User: The target is a ubiquitin-like domain-containing protein from Actinomycetes: MSNAPDQQSEPGKPDQPGSTLEVTVLSPRHPDPVPFSFPNAMTVGEAAQIVADAFGYAPGTPTFKNAAGEVLDRGKPLRGEHVRDGDVLEFVDVGGGV

The starting nanobody, numbered sequentially, is: QVQLVESGGGSVQAGGSLRLSCAASGRTLYVLSTAWFRQAPGKERENVAVITLSDGSAYYAESVKGRFTISRDNAKNTVYLQMNSLKPEDTAVYYCAAAVAPIGSTVRESWFLYWGQGTQVTVSS

Here is the predicted structure of the unmutated complex.
């Protein structure tokens, strides 16, 4: 029984374990878009928390919006929300909205 | 959070050498690039060197190529800047900074979200 895939995934395919996604994040706290790199299996919530920490947001339950304006589900992997290499995400600070 | 602490600054005569250290602590697993910036009095802060942690690639400003070397010791979570053949023009506050992405030869300061407090380097003629 084979334990390993027989070929490399194509560049940009989000469902290969261990693949990384390079995205650009927009935030009201920063004047410029900022690049981030995450494993594609990381959940949206985990990635958003890394971004919140890096931008200096208070603890909360952050997420992202995609370019279509859809709010991403914190519980799903980035690949499961169809985040692709090169995507632009808007940071959403749900827990710090005061 | 990632905390960065610079050390190794000081005064040296022109032609001398200094080695700066940038020790990282906290959630360092997500740090993918570390850079040195410097700011001389009355000037804009400028990138001096950057290293990507994935493959150890290093990039340098033209003004320091051949004289400065950026390197890393992953076991110590420390990045170094070896500065040789120092000139009075190298006098500045030196900052280390970290990014959550691999950063190559094109560098924007706003891409680095974690910063140290800075260490003074003074080169007298």
């Amino acid at each position: 029984m084979s334990n390993a895939p027989d070929q490399q995934s194509e560049p940009g395919k989000p469902d290969q374990p261990g693949s990384t996604l390079e995205v650009t994040v927009l935030s009201p706290r920063h004047p410029d878009p900022v690049p981030f790199s995450f494993p594609n299996a990381m959940t949206v919530g985990e990635a958003a928390q890394i971004v919140a920490d890096a931008f200096g947001y208070a603890p909360g339950t952050p997420t992202f919006k995609n370019a279509a304006g859809e709010v991403l589900d914190r519980g799903k992997p980035l690949r499961g929300e169809h985040v692709r290499d090169g995507d632009v995400l808007e940071f959403v600070d749900v827990g710090g909205g005061v | 959070q990632v905390q960065l602490v610079e050390s190794g600054g000081g005064s040296v005569q022109a032609g001398g050498s200094l080695r700066l250290s940038c020790a990282a602590s906290g959630r360092t697993l997500y740090v993918l690039s570390t850079a040195w910036f410097r700011q001389a009095p009355g000037k804009e802060r400028e990138n001096v060197a950057v290293i990507t942690l994935s493959d150890g690639s290093a990039y340098y400003a033209e003004s320091v190529k051949g004289r400065f070397t950026i390197s890393r010791d992953n076991a110590k979570n420390t990045v170094y800047l070896q500065m040789n053949s120092l000139k009075p023009e190298d006098t500045a506050v030196y900052y280390c900074a970290a990014a959550v992405a691999p950063i190559g030869s094109t560098v924007r300061e706003s891409w680095f979200l974690y910063w140290g407090q800075g260490t003074q380097v003074t080169v007298s003629s």

Model: All structures and binding effects discussed here are computed predictions, not measurements.

User: The binder's Val100, in CDR3, rests on target Phe36 and forms a backbone-to-backbone hydrogen bond with Ser37. Should V100N be avoided?

Model: Yes, predicted binding drops sharply, and no reliable pose emerges. Asparagine's amide may be costly to bury beside a nonpolar ring. The starting design remains the parent sequence.

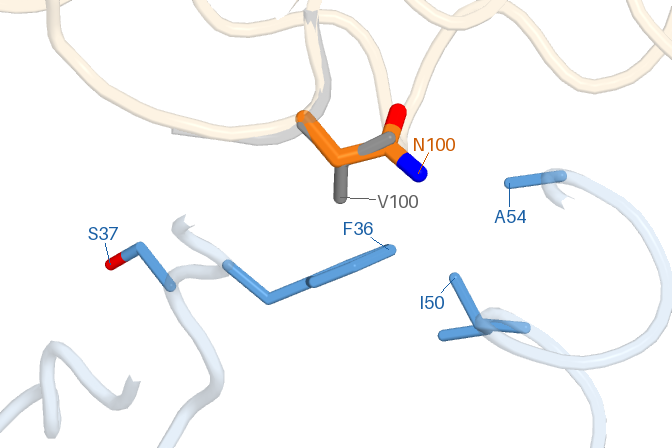
V100N overlaid on the parent pose, with the old side chain gray, the new one orange, and target Phe36, Ser37, Ile50 and Ala54 blue. Each close-up shows one of several predicted models, with close polar atoms joined by dashes; the text follows the consensus of the predictions, so the two can differ.

User: Leu113 in CDR3 nestles among target Val34, Phe36, Ala54 and Phe55. True or false: the L113R mutant would outperform the parent sequence.

Model: False, it is predicted to underperform badly. Its placement becomes uncertain, probably because a long, charged side chain suits this hydrophobic pocket poorly.

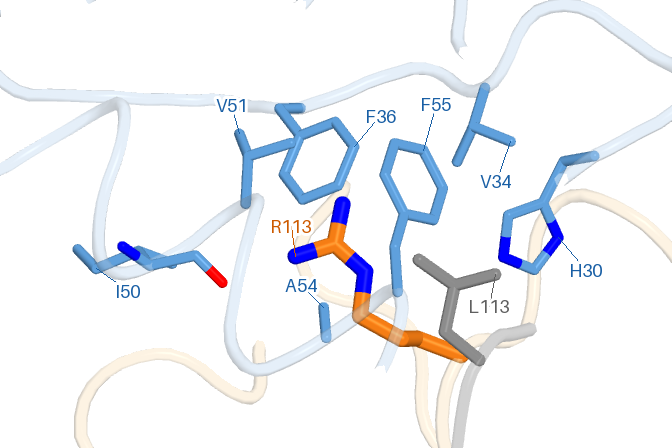
L113R overlaid on the parent pose, near target Val34, Phe36, Ala54 and Phe55.

User: Tyr30 in CDR1 touches target Ile50, while binder Val100 meets target Phe36 and Ser37. Do Y30T and V100T together make a weaker binder?

Model: Yes, a much weaker one in the predictions, with no dependable pose. Losing an aromatic ring and adding polarity may undermine hydrophobic packing, though neither mutation can be singled out.

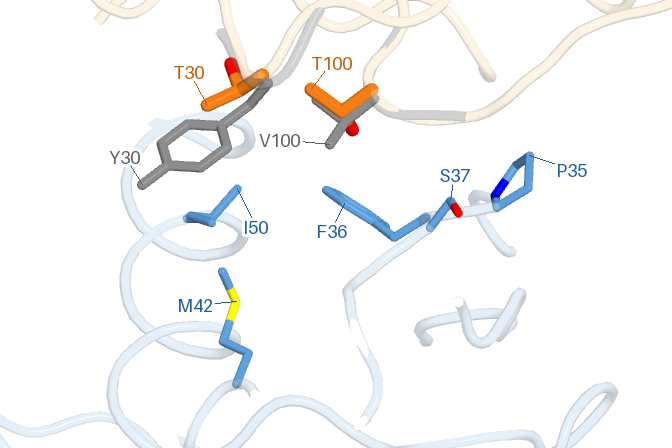
Y30T and V100T overlaid on the parent pose, near target Phe36, Ser37 and Ile50.

User: Binder Val100 lies against target Phe36, and CDR3's Tyr114 hydrogen-bonds to target Asp53 and touches Ala54. Should V100I with Y114Q be avoided?

Model: No, the pair boosts predicted binding and joins the parent sequence. Ile100 keeps valine's contacts and reaches target Ile50, while Gln114 hydrogen-bonds to the target's Ala54 backbone. Binder Arg27 gains a salt bridge to target Asp53, and binder Ser110 a backbone hydrogen bond to target His30. Binder Arg108 loses its salt bridge to target Asp32, and binder Leu113 leaves target Phe36. Fuller packing at position 100 may help, but either mutation could be responsible.

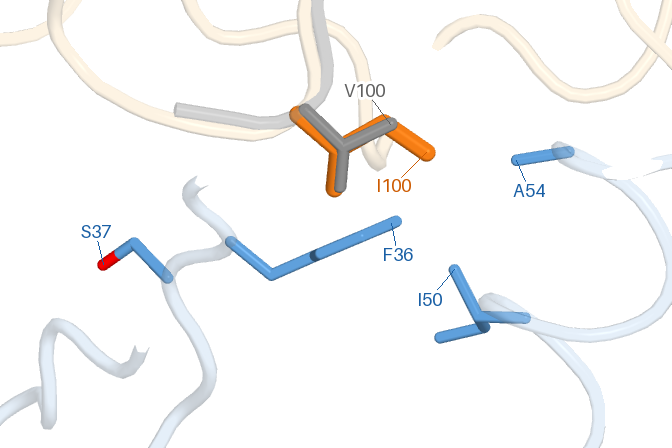
V100I beside target Phe36, Ser37, Ile50 and Ala54.

User: In CDR3, Ile103 grazes target Pro35, and Leu113 now contacts target His30, Val34, Ala54 and Phe55. True or false: I103V with L113I would outperform the parent sequence.

Model: False, predicted binding is far poorer, and the pose is unresolved. Both mutations are conservative, but isoleucine branches closer to the backbone than leucine and may fit the pocket badly. I103V could also contribute.

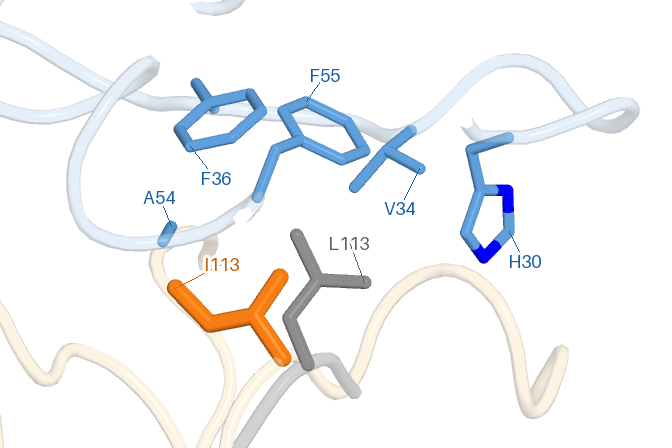
L113I overlaid on the parent pose, near target His30, Val34, Ala54 and Phe55.

User: Pro102 in CDR3 leans on target Glu22, and binder Leu113 fills that same pocket. Would P102A with L113G weaken binding?

Model: Yes, severely, according to the predictions. No convincing complex emerges. Glycine would leave the pocket empty, and both mutations could loosen the loop.

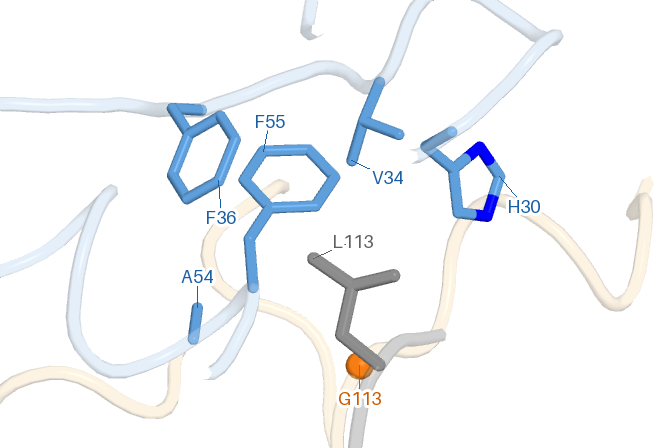
L113G overlaid on the parent pose, near target Val34, Ala54 and Phe55.

User: Binder Tyr30 now touches target Met42 and Ile50, and CDR3's Trp111 covers target Pro35. Should Y30F with W111Y be avoided?

Model: Yes, predicted binding drops. Both new rings keep the same partners, but binder Ser110 loses its backbone hydrogen bond to target His30. That loss, or a smaller ring over the proline, might account for the decline.

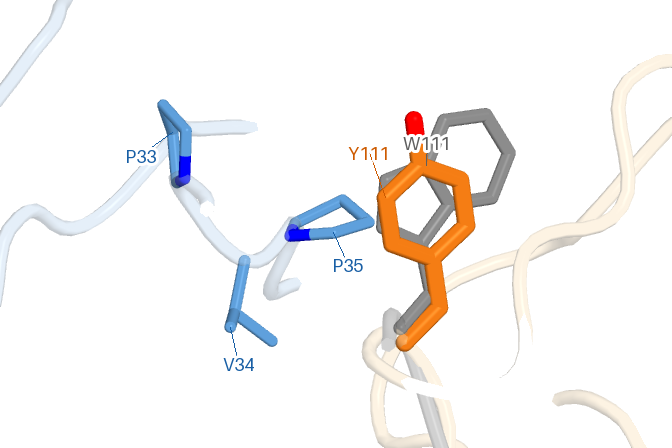
W111Y beside target Pro33, Val34 and Pro35.

User: Binder Ile103 only brushes target Pro35, while binder Gln114 bonds to the target's Ala54 backbone. True or false: I103W with Q114L would beat the parent sequence.

Model: False, it is expected to fall far short, and it cannot be placed reliably. Leucine's side chain cannot make glutamine's hydrogen bond, and tryptophan may crowd the interface edge. Either could matter.

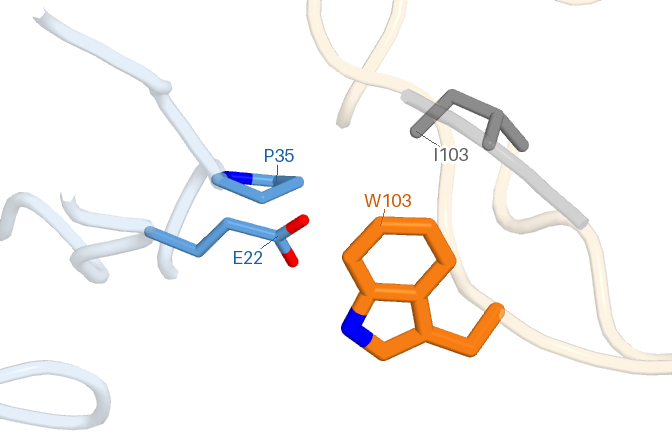
I103W overlaid on the parent pose, near target Glu22 and Pro35.

User: Binder Ile100 contacts target Phe36, Ser37 and Ile50, and CDR3's Ser110 hydrogen-bonds to target His30 and Asp32. I wonder whether I100V with S110D makes a weaker binder.

Model: Yes, far weaker as modelled, with an uncertain pose. Aspartate would put a negative charge beside target Asp32, so repulsion is plausible. Returning to valine may also give up the Ile50 contact.

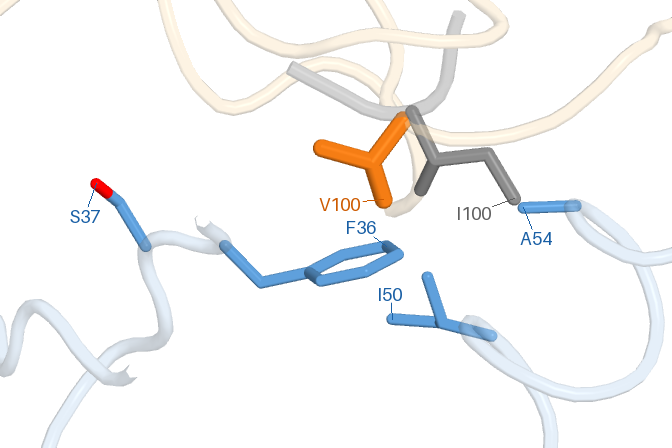
I100V beside target Phe36, Ser37, Ile50 and Ala54.

User: Binder Pro102 touches target Glu22, and binder Ser110 sits against target Asp32, bonding to it. Should P102R with S110M be avoided?

Model: Yes, computed binding falls steeply, leaving no trustworthy pose. Although arginine might seem a good partner for glutamate, replacing proline could alter the loop's shape, and methionine lacks serine's hydroxyl for bonding to Asp32.

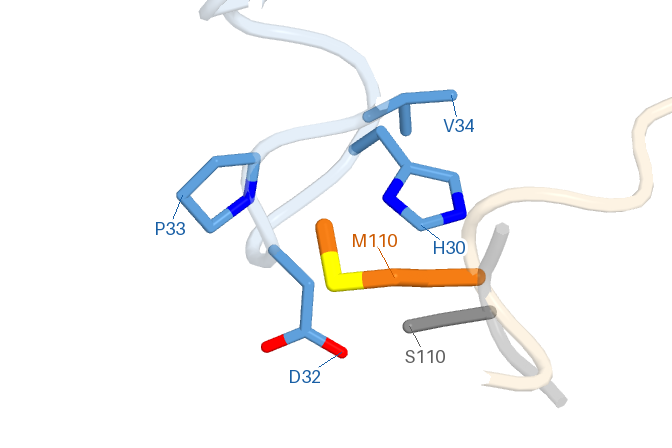
S110M overlaid on the parent pose, near target His30 and Asp32.

User: Binder Leu113 sits among target His30, Val34, Ala54 and Phe55. True or false: L113M alone would outperform the parent sequence.

Model: False, it is predicted to do far worse. Methionine touches the same residues. Elsewhere, the binder's framework Gln1 meets target Asp53, binder Arg108 regains its salt bridge to target Asp32, and binder Pro102 leaves target Glu22. These contacts do not explain so large a drop, though the pocket may prefer leucine's shape.

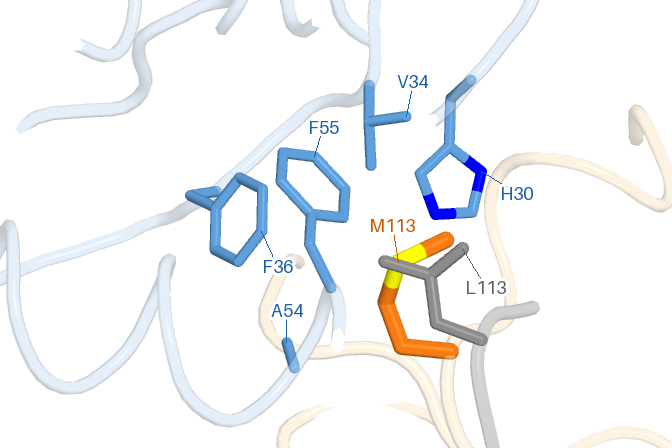
L113M beside target His30, Val34, Ala54 and Phe55.

User: Ala101 in CDR3 lies against target Pro35 and Phe36. Could you tell me if A101L weakens binding?

Model: Yes, predicted binding is much weaker, and no clear pose remains. This closely packed position probably lacks room for leucine.

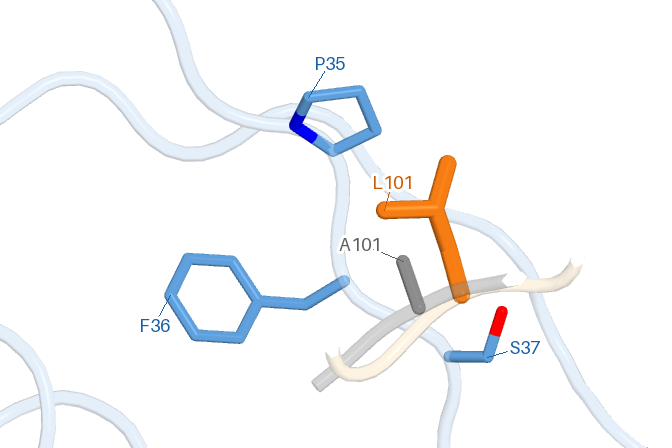
A101L beside target Pro35, Phe36 and Ser37.

User: Binder Tyr30 rests on target Met42 and Ile50. Should Y30K be avoided?

Model: Yes, modelled binding plunges, and the binder's placement is doubtful. These nonpolar neighbors likely favor a broad ring over a flexible, charged chain.

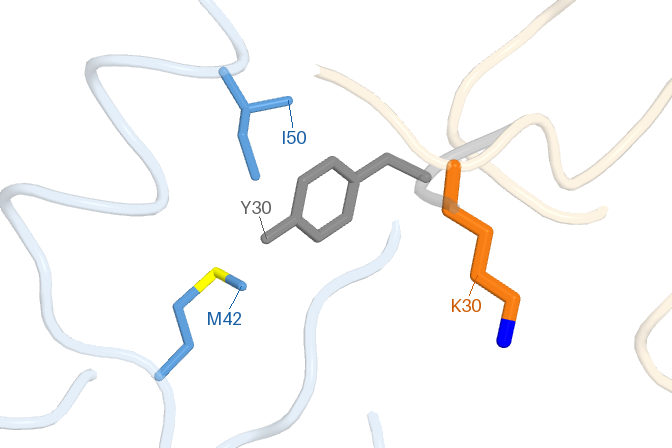
Y30K overlaid on the parent pose, near target Met42 and Ile50.

User: Binder Tyr30 and Ile100 both touch target Ile50, along with Met42 and Phe36 respectively. True or false: Y30W with I100G would outperform the parent sequence.

Model: True, it is predicted to bind better, and it becomes the parent sequence. Trp30 spreads across target Ile50, Asp53 and Ala54. Gly100 gives up side-chain packing but keeps the backbone bond to target Ser37. Binder Leu113 regains target Phe36, while binder Pro102 slips from target Glu22. The larger ring may use space that glycine frees, though their separate effects are unknown.

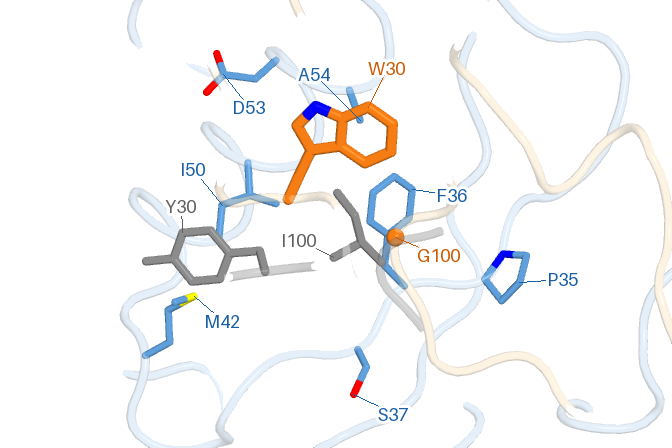
Y30W and I100G beside target Phe36, Ser37, Ile50, Asp53 and Ala54.

User: Binder Gly100 bonds to target Ser37, and binder Ser110 to target His30 and Asp32. Does G100N with S110R make a weaker binder?

Model: Yes, a far weaker one is predicted, with no settled pose. Asparagine again brings an amide to a nonpolar patch, and arginine may be too bulky for serine's site despite the nearby negative charge.

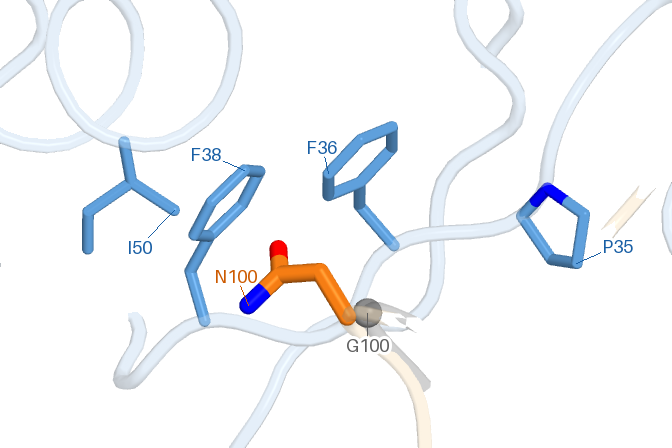
G100N overlaid on the parent pose, near target Pro35, Phe36, Phe38 and Ile50.

User: Arg108 in CDR3 now has no lasting target contact, while binder Leu113 fills the pocket around target Phe36 and Phe55. Should R108G with L113E be avoided?

Model: Yes, expected binding drops heavily, and the complex is poorly defined. Burying glutamate's charge is a likely cost, although glycine could also make the loop too flexible.

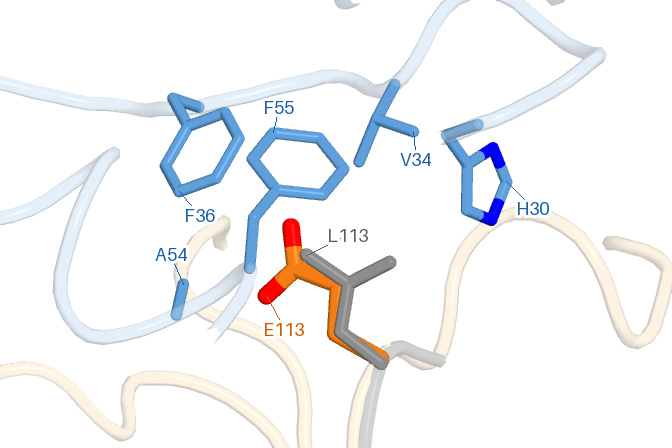
L113E overlaid on the parent pose, near target Val34, Phe36 and Phe55.

User: Leu32 in CDR1 touches target Ser37, and binder Ser110 bonds to target His30 and Asp32. True or false: L32Y with S110L would beat the parent sequence.

Model: False, it trails far behind in predicted binding. Tyr32 still touches target Ser37. Leu110 keeps the backbone bond to target His30 and rests against Asp32, but no longer hydrogen-bonds to it. Covering that carboxylate without offering a partner may be costly, as may tyrosine's bulk.

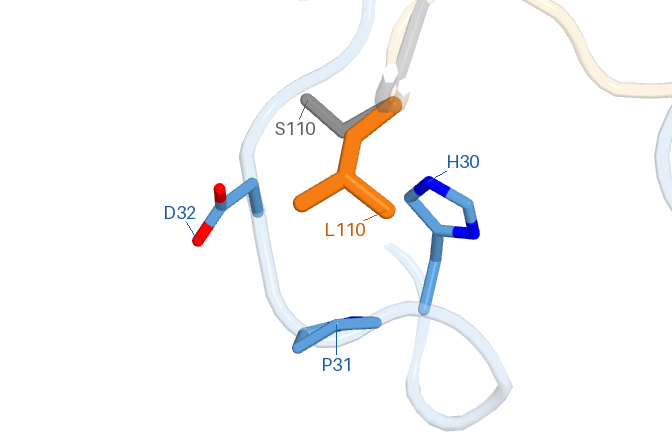
S110L beside target His30, Pro31 and Asp32.

User: Binder Gly100 offers just its backbone bond to target Ser37. I wonder whether G100W makes a weaker binder.

Model: Not weaker; it is predicted to be stronger, in fact, and becomes the parent sequence. Trp100 keeps that bond and adds packing against target Phe36 and Ala54. Binder Trp30 trades target Ala54 for Pro39 and Met42, and binder Gln114 bonds to the Ala54 backbone again. This mutation alone brings the gain, probably by letting the tryptophans cover more hydrophobic surface.

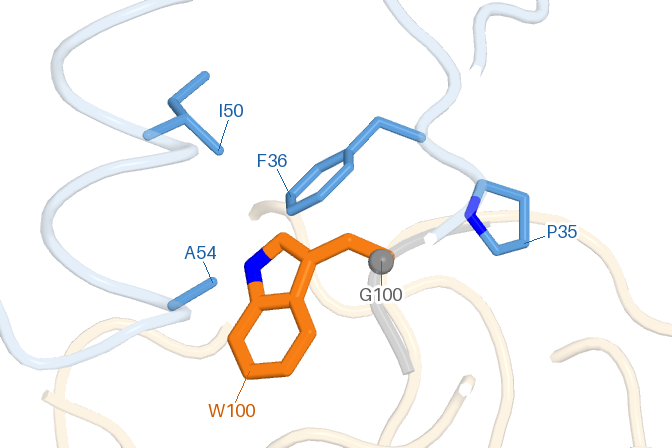
G100W beside target Pro35, Phe36, Ile50 and Ala54.

User: Binder Trp100 covers target Phe36 and Ala54, while binder Pro102 only skims target Glu22 and Ser37. Should W100S with P102A be avoided?

Model: Yes, predicted binding drops. Ser100 retains target Phe36 and the Ser37 bond but loses Ala54, and Ala102 adds a backbone hydrogen bond to Ser37. Binder Trp30 loses target Pro39, Met42 and Ile50. The lost packing seems to outweigh the new bond, though the mutations' effects cannot be separated.

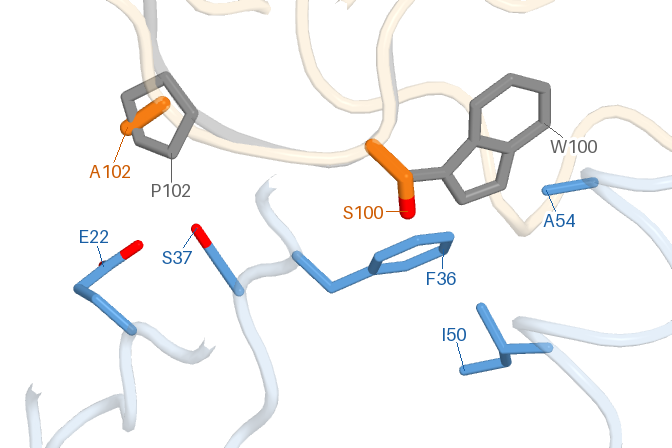
W100S and P102A beside target Glu22, Phe36, Ser37, Ile50 and Ala54.

User: Which design is best overall?

Model: The one carrying Y30W, V100W and Y114Q relative to the start. It has a confidently modelled interface and is predicted to bind far better than the starting nanobody: QVQLVESGGGSVQAGGSLRLSCAASGRTLWVLSTAWFRQAPGKERENVAVITLSDGSAYYAESVKGRFTISRDNAKNTVYLQMNSLKPEDTAVYYCAAAWAPIGSTVRESWFLQWGQGTQVTVSS

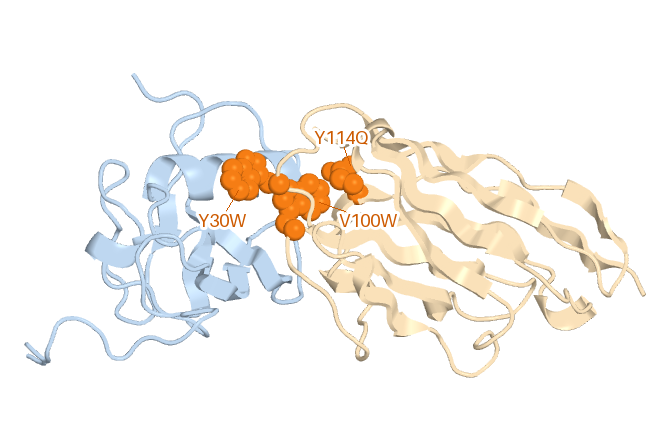
The final complex, with the target pale blue, the binder pale orange, and the side chains changed by Y30W, V100W and Y114Q as orange spheres.

User: What does this target want from a binder?

Model: The predictions favor broad hydrophobic coverage supported by hydrogen bonds. Tryptophan at binder position 30 covers target Pro39, Met42 and Ile50. Tryptophan at 100 covers target Phe36 and Ala54 while its backbone pairs with Ser37, although isoleucine and glycine there also appear in improved mutants. Position 113 favors leucine, in the pocket formed by target His30, Val34, Phe36, Ala54 and Phe55. Even methionine fares far worse there.

Around that core, the favored binder has a small Ala101 against target Pro35 and Phe36, Trp111 over target Pro35, and Leu32 beside target Ser37. Its Ser110 bonds to target His30 and Asp32, and its Gln114 to the target's Ala54 backbone. Evidence for binder positions 32, 110, 111 and 114 comes only from paired mutations, so it is less certain.

The predictions argue against lysine at binder position 30, asparagine at 100, bulk at 101, replacing Leu113 and, more tentatively, giving up serine's small, hydrogen-bonding side chain at 110.